# Side chains at the interface of a minibinder and a DUF3168 protein

The target is a DUF3168 domain-containing protein from Rhodobacterales: MEEHLYSTLSGALSCPVKWGFFSDGETMPRVTMTRMSGKRYHTLNSKGLMQGSTQIDCWGASYNQAIGASREVRAVLEGYRGGPIVSALLTAIRDSNSGDASAAHRVSLTFAITYRD

The starting minibinder has 93 residues: GPVTVEDLLRYEQPEDALDALFEAYENGEVTYKQAARIGVEYIYELARRGKLPQERVDYFERMGALNPNIDDEEEAIAAVIASMTYVQRVMNQ

Modelled complex:
Amino acid sequence: MEEHLYSTLSGALSCPVKWGFFSDGETMPRVTMTRMSGKRYHTLNSKGLMQGSTQIDCWGASYNQAIGASREVRAVLEGYRGGPIVSALLTAIRDSNSGDASAAHRVSLTFAITYRD
Amino acid sequence: GPVTVEDLLRYEQPEDALDALFEAYENGEVTYKQAARIGVEYIYELARRGKLPQERVDYFERMGALNPNIDDEEEAIAAVIASMTYVQRVMNQ
């Protein structure tokens, strides 16, 4: 699932994408992905399914830039089906801003992703 | 008899209802087509009872997540898991 999600977002987004976090000094905007949870369900005639939660953080030098990146992610992932991914649904959006005008802005998206393992 | 929507509504948490429905499927008490239908009706019934906001049902419908007639077994079971897990997560916000 992780490799497919990376490949799909990297191919579609206008900005860099990475699991985990970027090194200091990287350009804005950028997108990071974090796996938060997972549960396995066994089906009677297949290898089974995973139900997981993935946080996707969209970073910008401005709030509007972070929002722009988040809109690109949503356009790709809301209702997405492809490769091992059977379902991707947006469960939460959270905006995070620093009080420091020079600090990065963040829009966090949480997706419930059901996938073949 | 087989598990019903009324049985599932007795669970306070949607995740416990999902576990019960999935167990019934796993034990052969319901087919995957029956499980998909029961899962969809469970969600609509939560909305009818005012337990799930209509905007969440509208989102499900826009995403194609409330189809009780999926022909592929793995896809049908994935839809049950996805939709009932989603309900659990948004009701806990």

The site spans target strands carrying Tyr41, Leu49, Gln51, Leu89 and Thr91, plus loops around Thr43 and Glu78. The binder meets it with helices 2, 4 and 5. All structures and binding changes here are computed predictions, with none measured in the lab. Each step is compared with the baseline, the best design so far.

## Helix 2 and the Thr43 loop

The first mutation is Y25N. Binder Tyr25 rests against target Thr43 and Leu44 and hydrogen-bonds to the latter's backbone. Carrying Y25N, the binder is predicted to bind more weakly than the baseline. Asparagine keeps the hydrogen bond but loses the packing, suggesting that the ring's surface matters. Tyrosine stays.

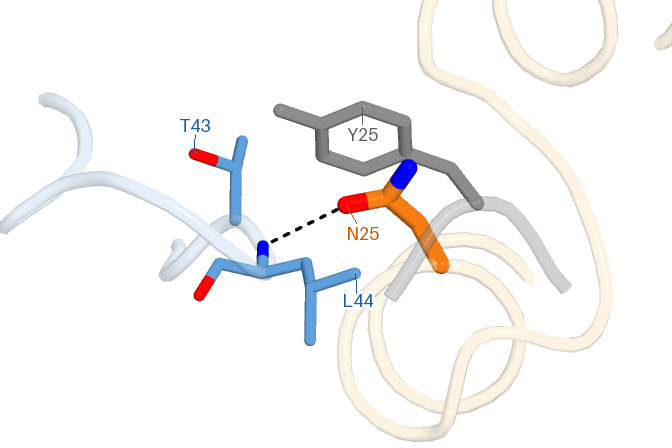
Y25N beside target Thr43 and Leu44, with the old side chain gray, the new one orange and target residues blue. The close-ups each come from a single predicted structure, whose polar contacts are dashed; only those that persist from model to model count as bonds in the text.

## Helix 5 and the tail

R89I replaces a binder arginine that only grazes target Ser37 and Ser53. The binding outlook is likely positive. Isoleucine settles against target Thr91, probably because a compact nonpolar group suits threonine's methyl. R89I joins the baseline.

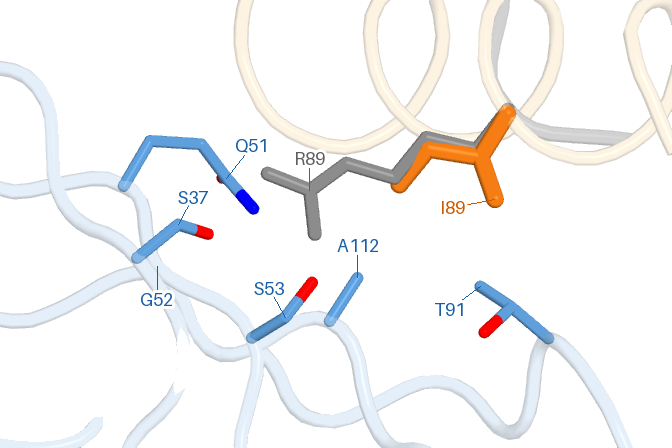
R89I with target Ser37, Gln51, Ser53 and Thr91.

A79M lengthens binder Ala79, which has no stable target contact. With it in place, predicted binding is about the same. Methionine finds no partner either, so alanine stays.

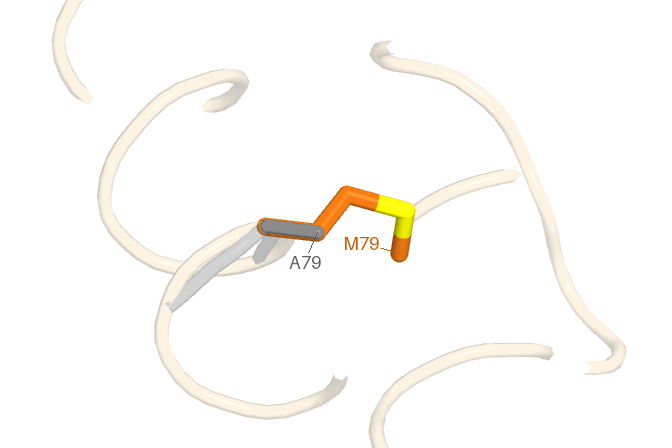
A79M, with no target residue near enough to draw.

A82T alters binder Ala82, which lightly touches target Gln51, Ser87, Leu89 and Thr114. The modelled interaction is far weaker than the baseline's. Threonine hydrogen-bonds to target Ser87, but packing is lost elsewhere at target Tyr41, Leu49 and Gln51. A branched side chain may crowd this close approach, and the mutation is dropped.

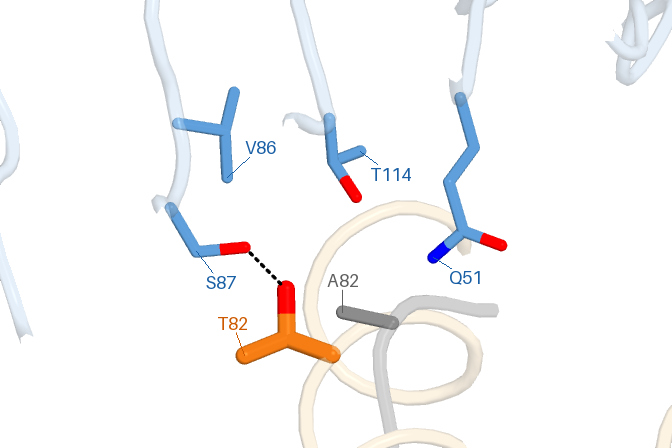
A82T among target Gln51, Val86, Ser87 and Thr114.

I89Q replaces the binder isoleucine lying against target Thr91. The outlook for binding is likely negative. Glutamine still reaches that threonine, so the contacts alone give no explanation; partly burying a polar amide may be costly. Isoleucine stays.

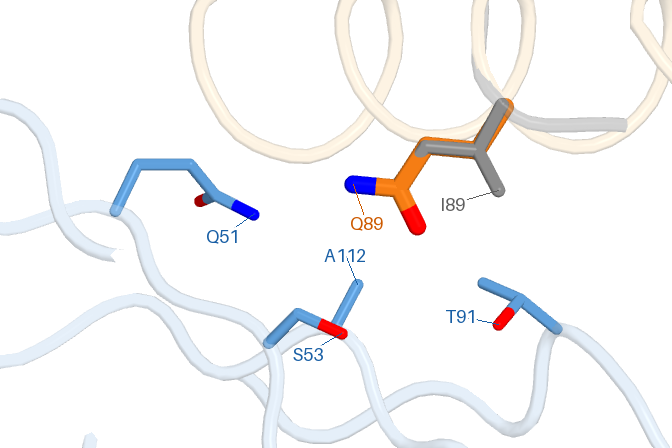
I89Q near target Gln51, Ser53, Thr91 and Ala112.

Q93I changes the binder's terminal glutamine, which hydrogen-bonds to the backbone of target Thr91. With Q93I in place, predicted binding is weaker. Isoleucine makes no lasting contact, and the missing bond is the likely cost. The baseline stands.

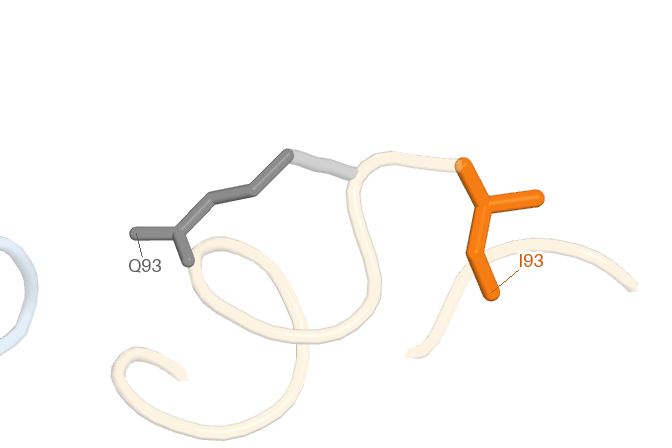
Q93I, with the old binder overlaid on the new pose and no target residue near enough to draw.

V90Y enlarges binder Val90, which just brushes target Thr91. Carrying it, the binder is expected to bind far more weakly. Tyrosine finds no steady partner, and binder Ala78 loses target Leu49. The ring may fit poorly, though these small contact changes hardly explain so large a drop. Valine stays.

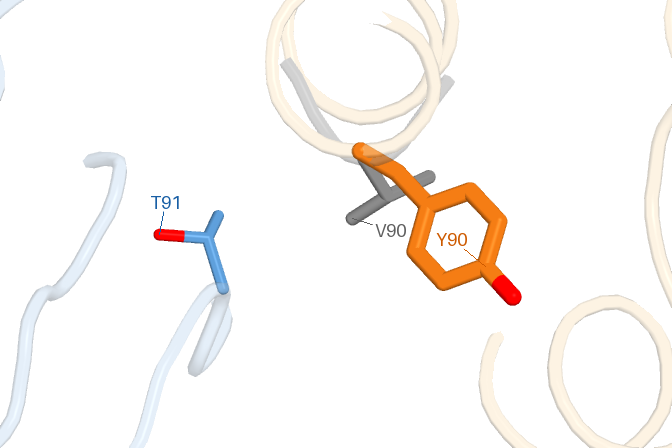
V90Y beside target Thr91.

Q93N shortens the binder glutamine bonded to target Thr91's backbone. The binding forecast is negative. Asparagine keeps an amide yet loses the bond, suggesting that reach matters alongside polarity. Glutamine is retained.

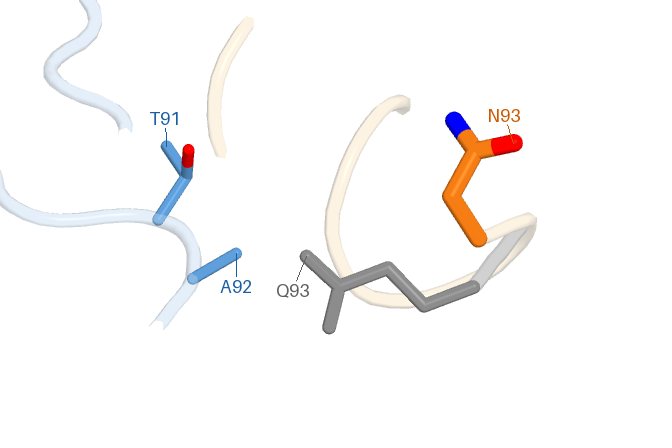
Q93N near target Thr91 and Ala92.

## Helix 2 beside target Tyr41

F22L removes a binder ring that lies against target Tyr41 and His42. With leucine in place, predicted binding is stronger. Leucine only skims target Tyr41, but binder Glu26 and Ala82 now meet target Leu44 and Thr114 respectively, and binder Arg56 bonds to target Thr91's backbone. The salt bridge to target Lys39 and hydrogen bonds to target Leu44 and Asn45 are lost. Perhaps a smaller side chain lets the helices settle better overall. F22L is carried forward.

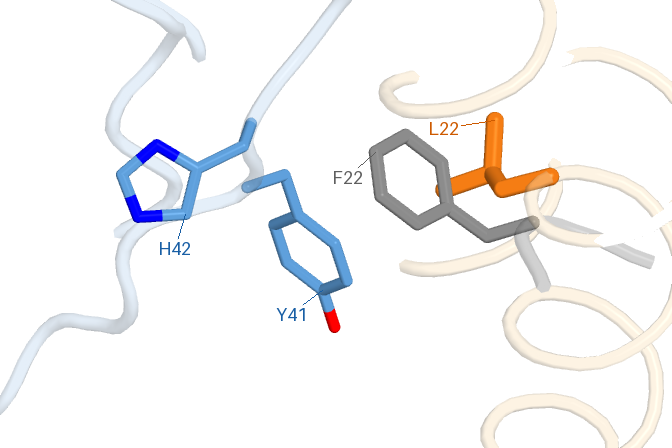
F22L beside target Tyr41 and His42.

D19Q neutralizes binder Asp19, now only in glancing contact with target Lys39 and Tyr41. The modelled interaction roughly matches the baseline's. Glutamine brushes target Tyr41, which binder Glu15 now also contacts. The charge seems to contribute little here, and aspartate stays.

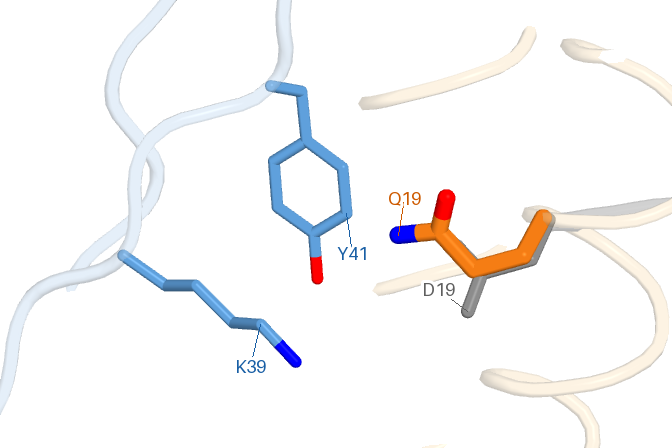
D19Q near target Lys39 and Tyr41.

## Across the target's strands

The next step pairs F60L with A79M. Binder Phe60 leans on target Leu89, while binder Ala79 has no steady partner. The binding outlook is likely positive. Leucine scarcely reaches target Leu89, and methionine now lies against target Ser87. The salt bridge to target Lys39 returns and packing on target Leu49 grows, although some other contacts go. A79M alone was neutral on an earlier baseline, but F60L is untested alone, so neither can take the credit. Both enter the baseline.

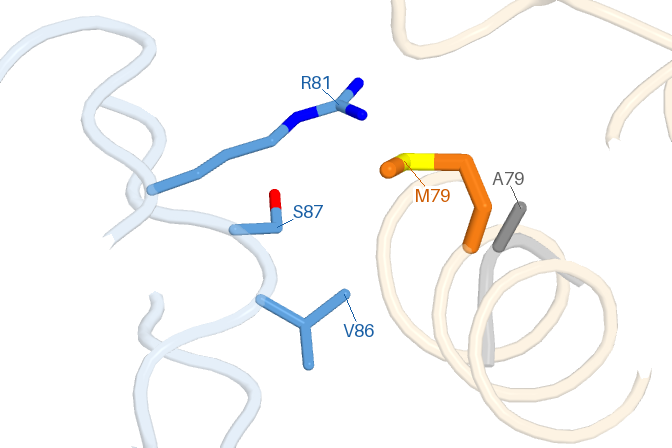
A79M with target Arg81, Val86 and Ser87.

D19E and Y86F come together. Binder Asp19 forms a salt bridge with target Lys39, and binder Tyr86 covers target Leu89 and Thr91. With both in place, predicted binding is about the same. Glutamate keeps the bridge and phenylalanine the packing, suggesting that this tyrosine's hydroxyl is dispensable. Neither is kept.

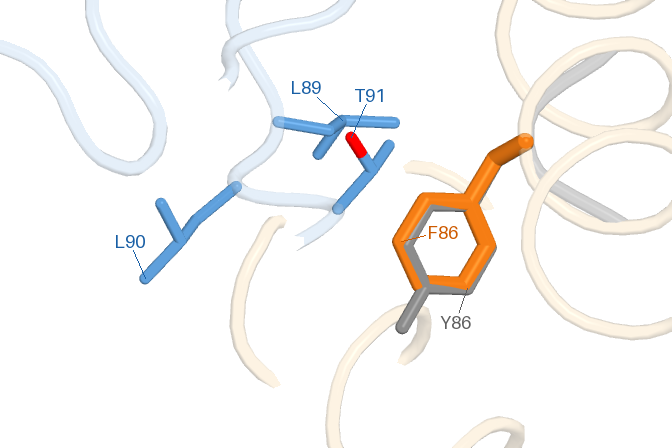
Y86F against target Leu89, Leu90 and Thr91.

I81K puts a charge at binder Ile81, which nestles among target Tyr41, Leu49 and Gln51. Carrying it, the binder forms a far weaker predicted interaction. The pose shifts, with lysine hydrogen-bonding to the backbones of target Leu44 and Leu49, while binder helix 2 loses contacts with target Lys39 and Tyr41. This largely nonpolar patch probably cannot accommodate a buried charge. Isoleucine stays.

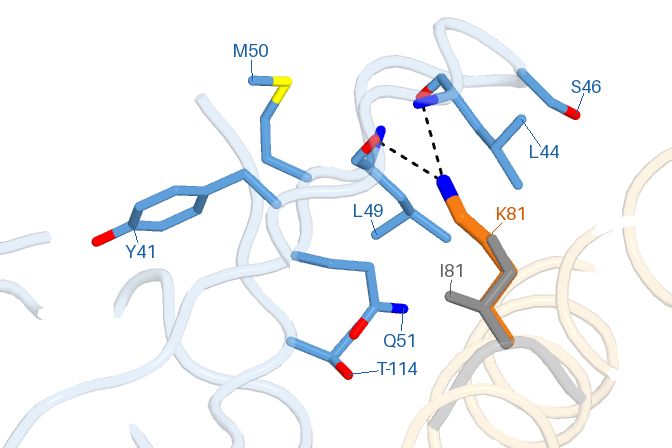
I81K among target Tyr41, Leu44, Leu49 and Gln51.

D19M with I81A changes both the binder's bridge to target Lys39 and its packing on target Tyr41, Leu49 and Gln51. The expected effect on binding is negative. The binder again shifts: methionine meets target His42, while alanine offers only a backbone hydrogen bond to target Gln51. Since binder position 19 tolerates other substitutions, lost isoleucine bulk is a plausible cause, but this step cannot separate the two. Both are dropped.

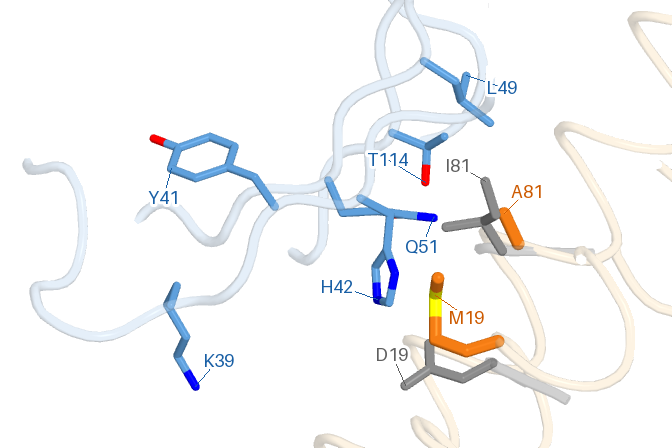
I81A and D19M with target Lys39, Tyr41, His42, Leu49 and Gln51.

## The Glu78 and His42 loops

Y59F removes the hydroxyl from binder Tyr59, which hydrogen-bonds to target Glu78 and the backbone of target Leu90 while resting on target Leu89. With Y59F in place, computed binding is far weaker. The ring still meets target Leu89, but both bonds vanish, suggesting that the hydroxyl anchors helix 4. Tyrosine stays.

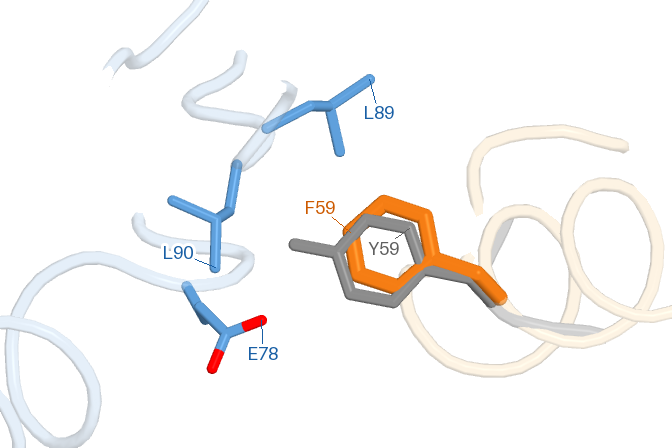
Y59F with target Glu78, Leu89 and Leu90.

L22Q replaces binder Leu22, which in this baseline sits against target Tyr41. The predicted interaction about equals the baseline's. Glutamine keeps that contact and bonds to target His42's backbone, while binder Met63 loses target Gly79. Size may matter more than polarity here. Leucine is retained.

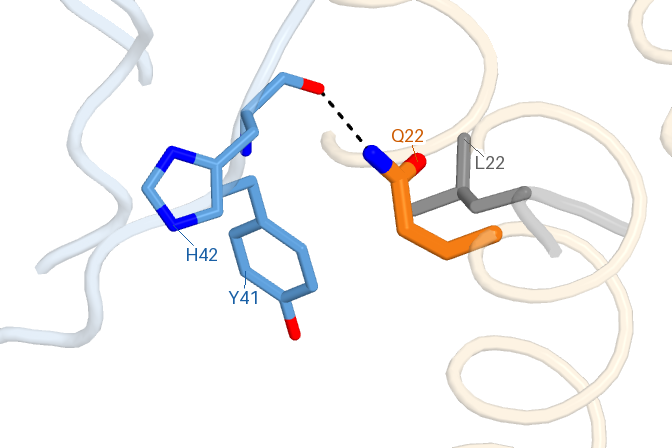
L22Q beside target Tyr41 and His42.

## The whole interface

The best design in the series carries F22L, F60L, A79M and R89I, and is predicted to bind far better than the start, with a confidently modelled interface.

Its sequence is: GPVTVEDLLRYEQPEDALDALLEAYENGEVTYKQAARIGVEYIYELARRGKLPQERVDYLERMGALNPNIDDEEEAIAMVIASMTYVQIVMNQ

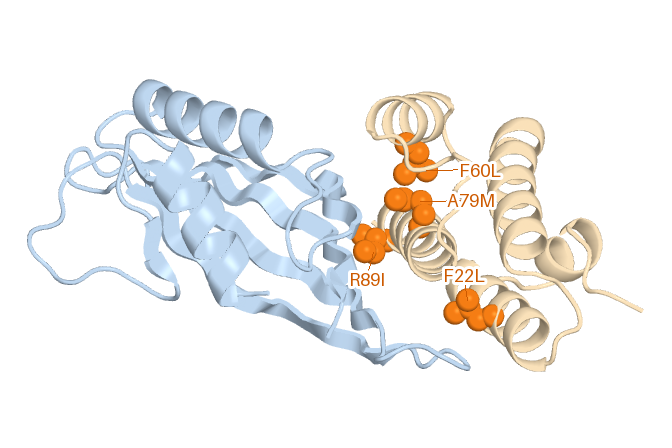
The final complex, with the target pale blue, the binder pale orange and side chains that differ from the start as orange spheres.

The predictions favor a binder that lays nonpolar side chains along the target's strands: isoleucine at binder position 81 against target Tyr41, Leu49 and Gln51, and another at binder position 89 against target Thr91. Either tyrosine or phenylalanine appears to serve at binder position 86. Around this packing, they favor binder Tyr59 for its hydrogen bonds to target Glu78 and Leu90, binder Tyr25 for its ring beside target Thr43, and binder Gln93 for its reach to the target backbone.

Binder position 22 does well with leucine or glutamine, position 19 is fairly tolerant, and binder Leu60 and Met79 are supported as a pair. The predictions argue most strongly against a lysine at binder position 81, added bulk at the closely approaching positions 82 and 90, and loss of the hydroxyl at position 59.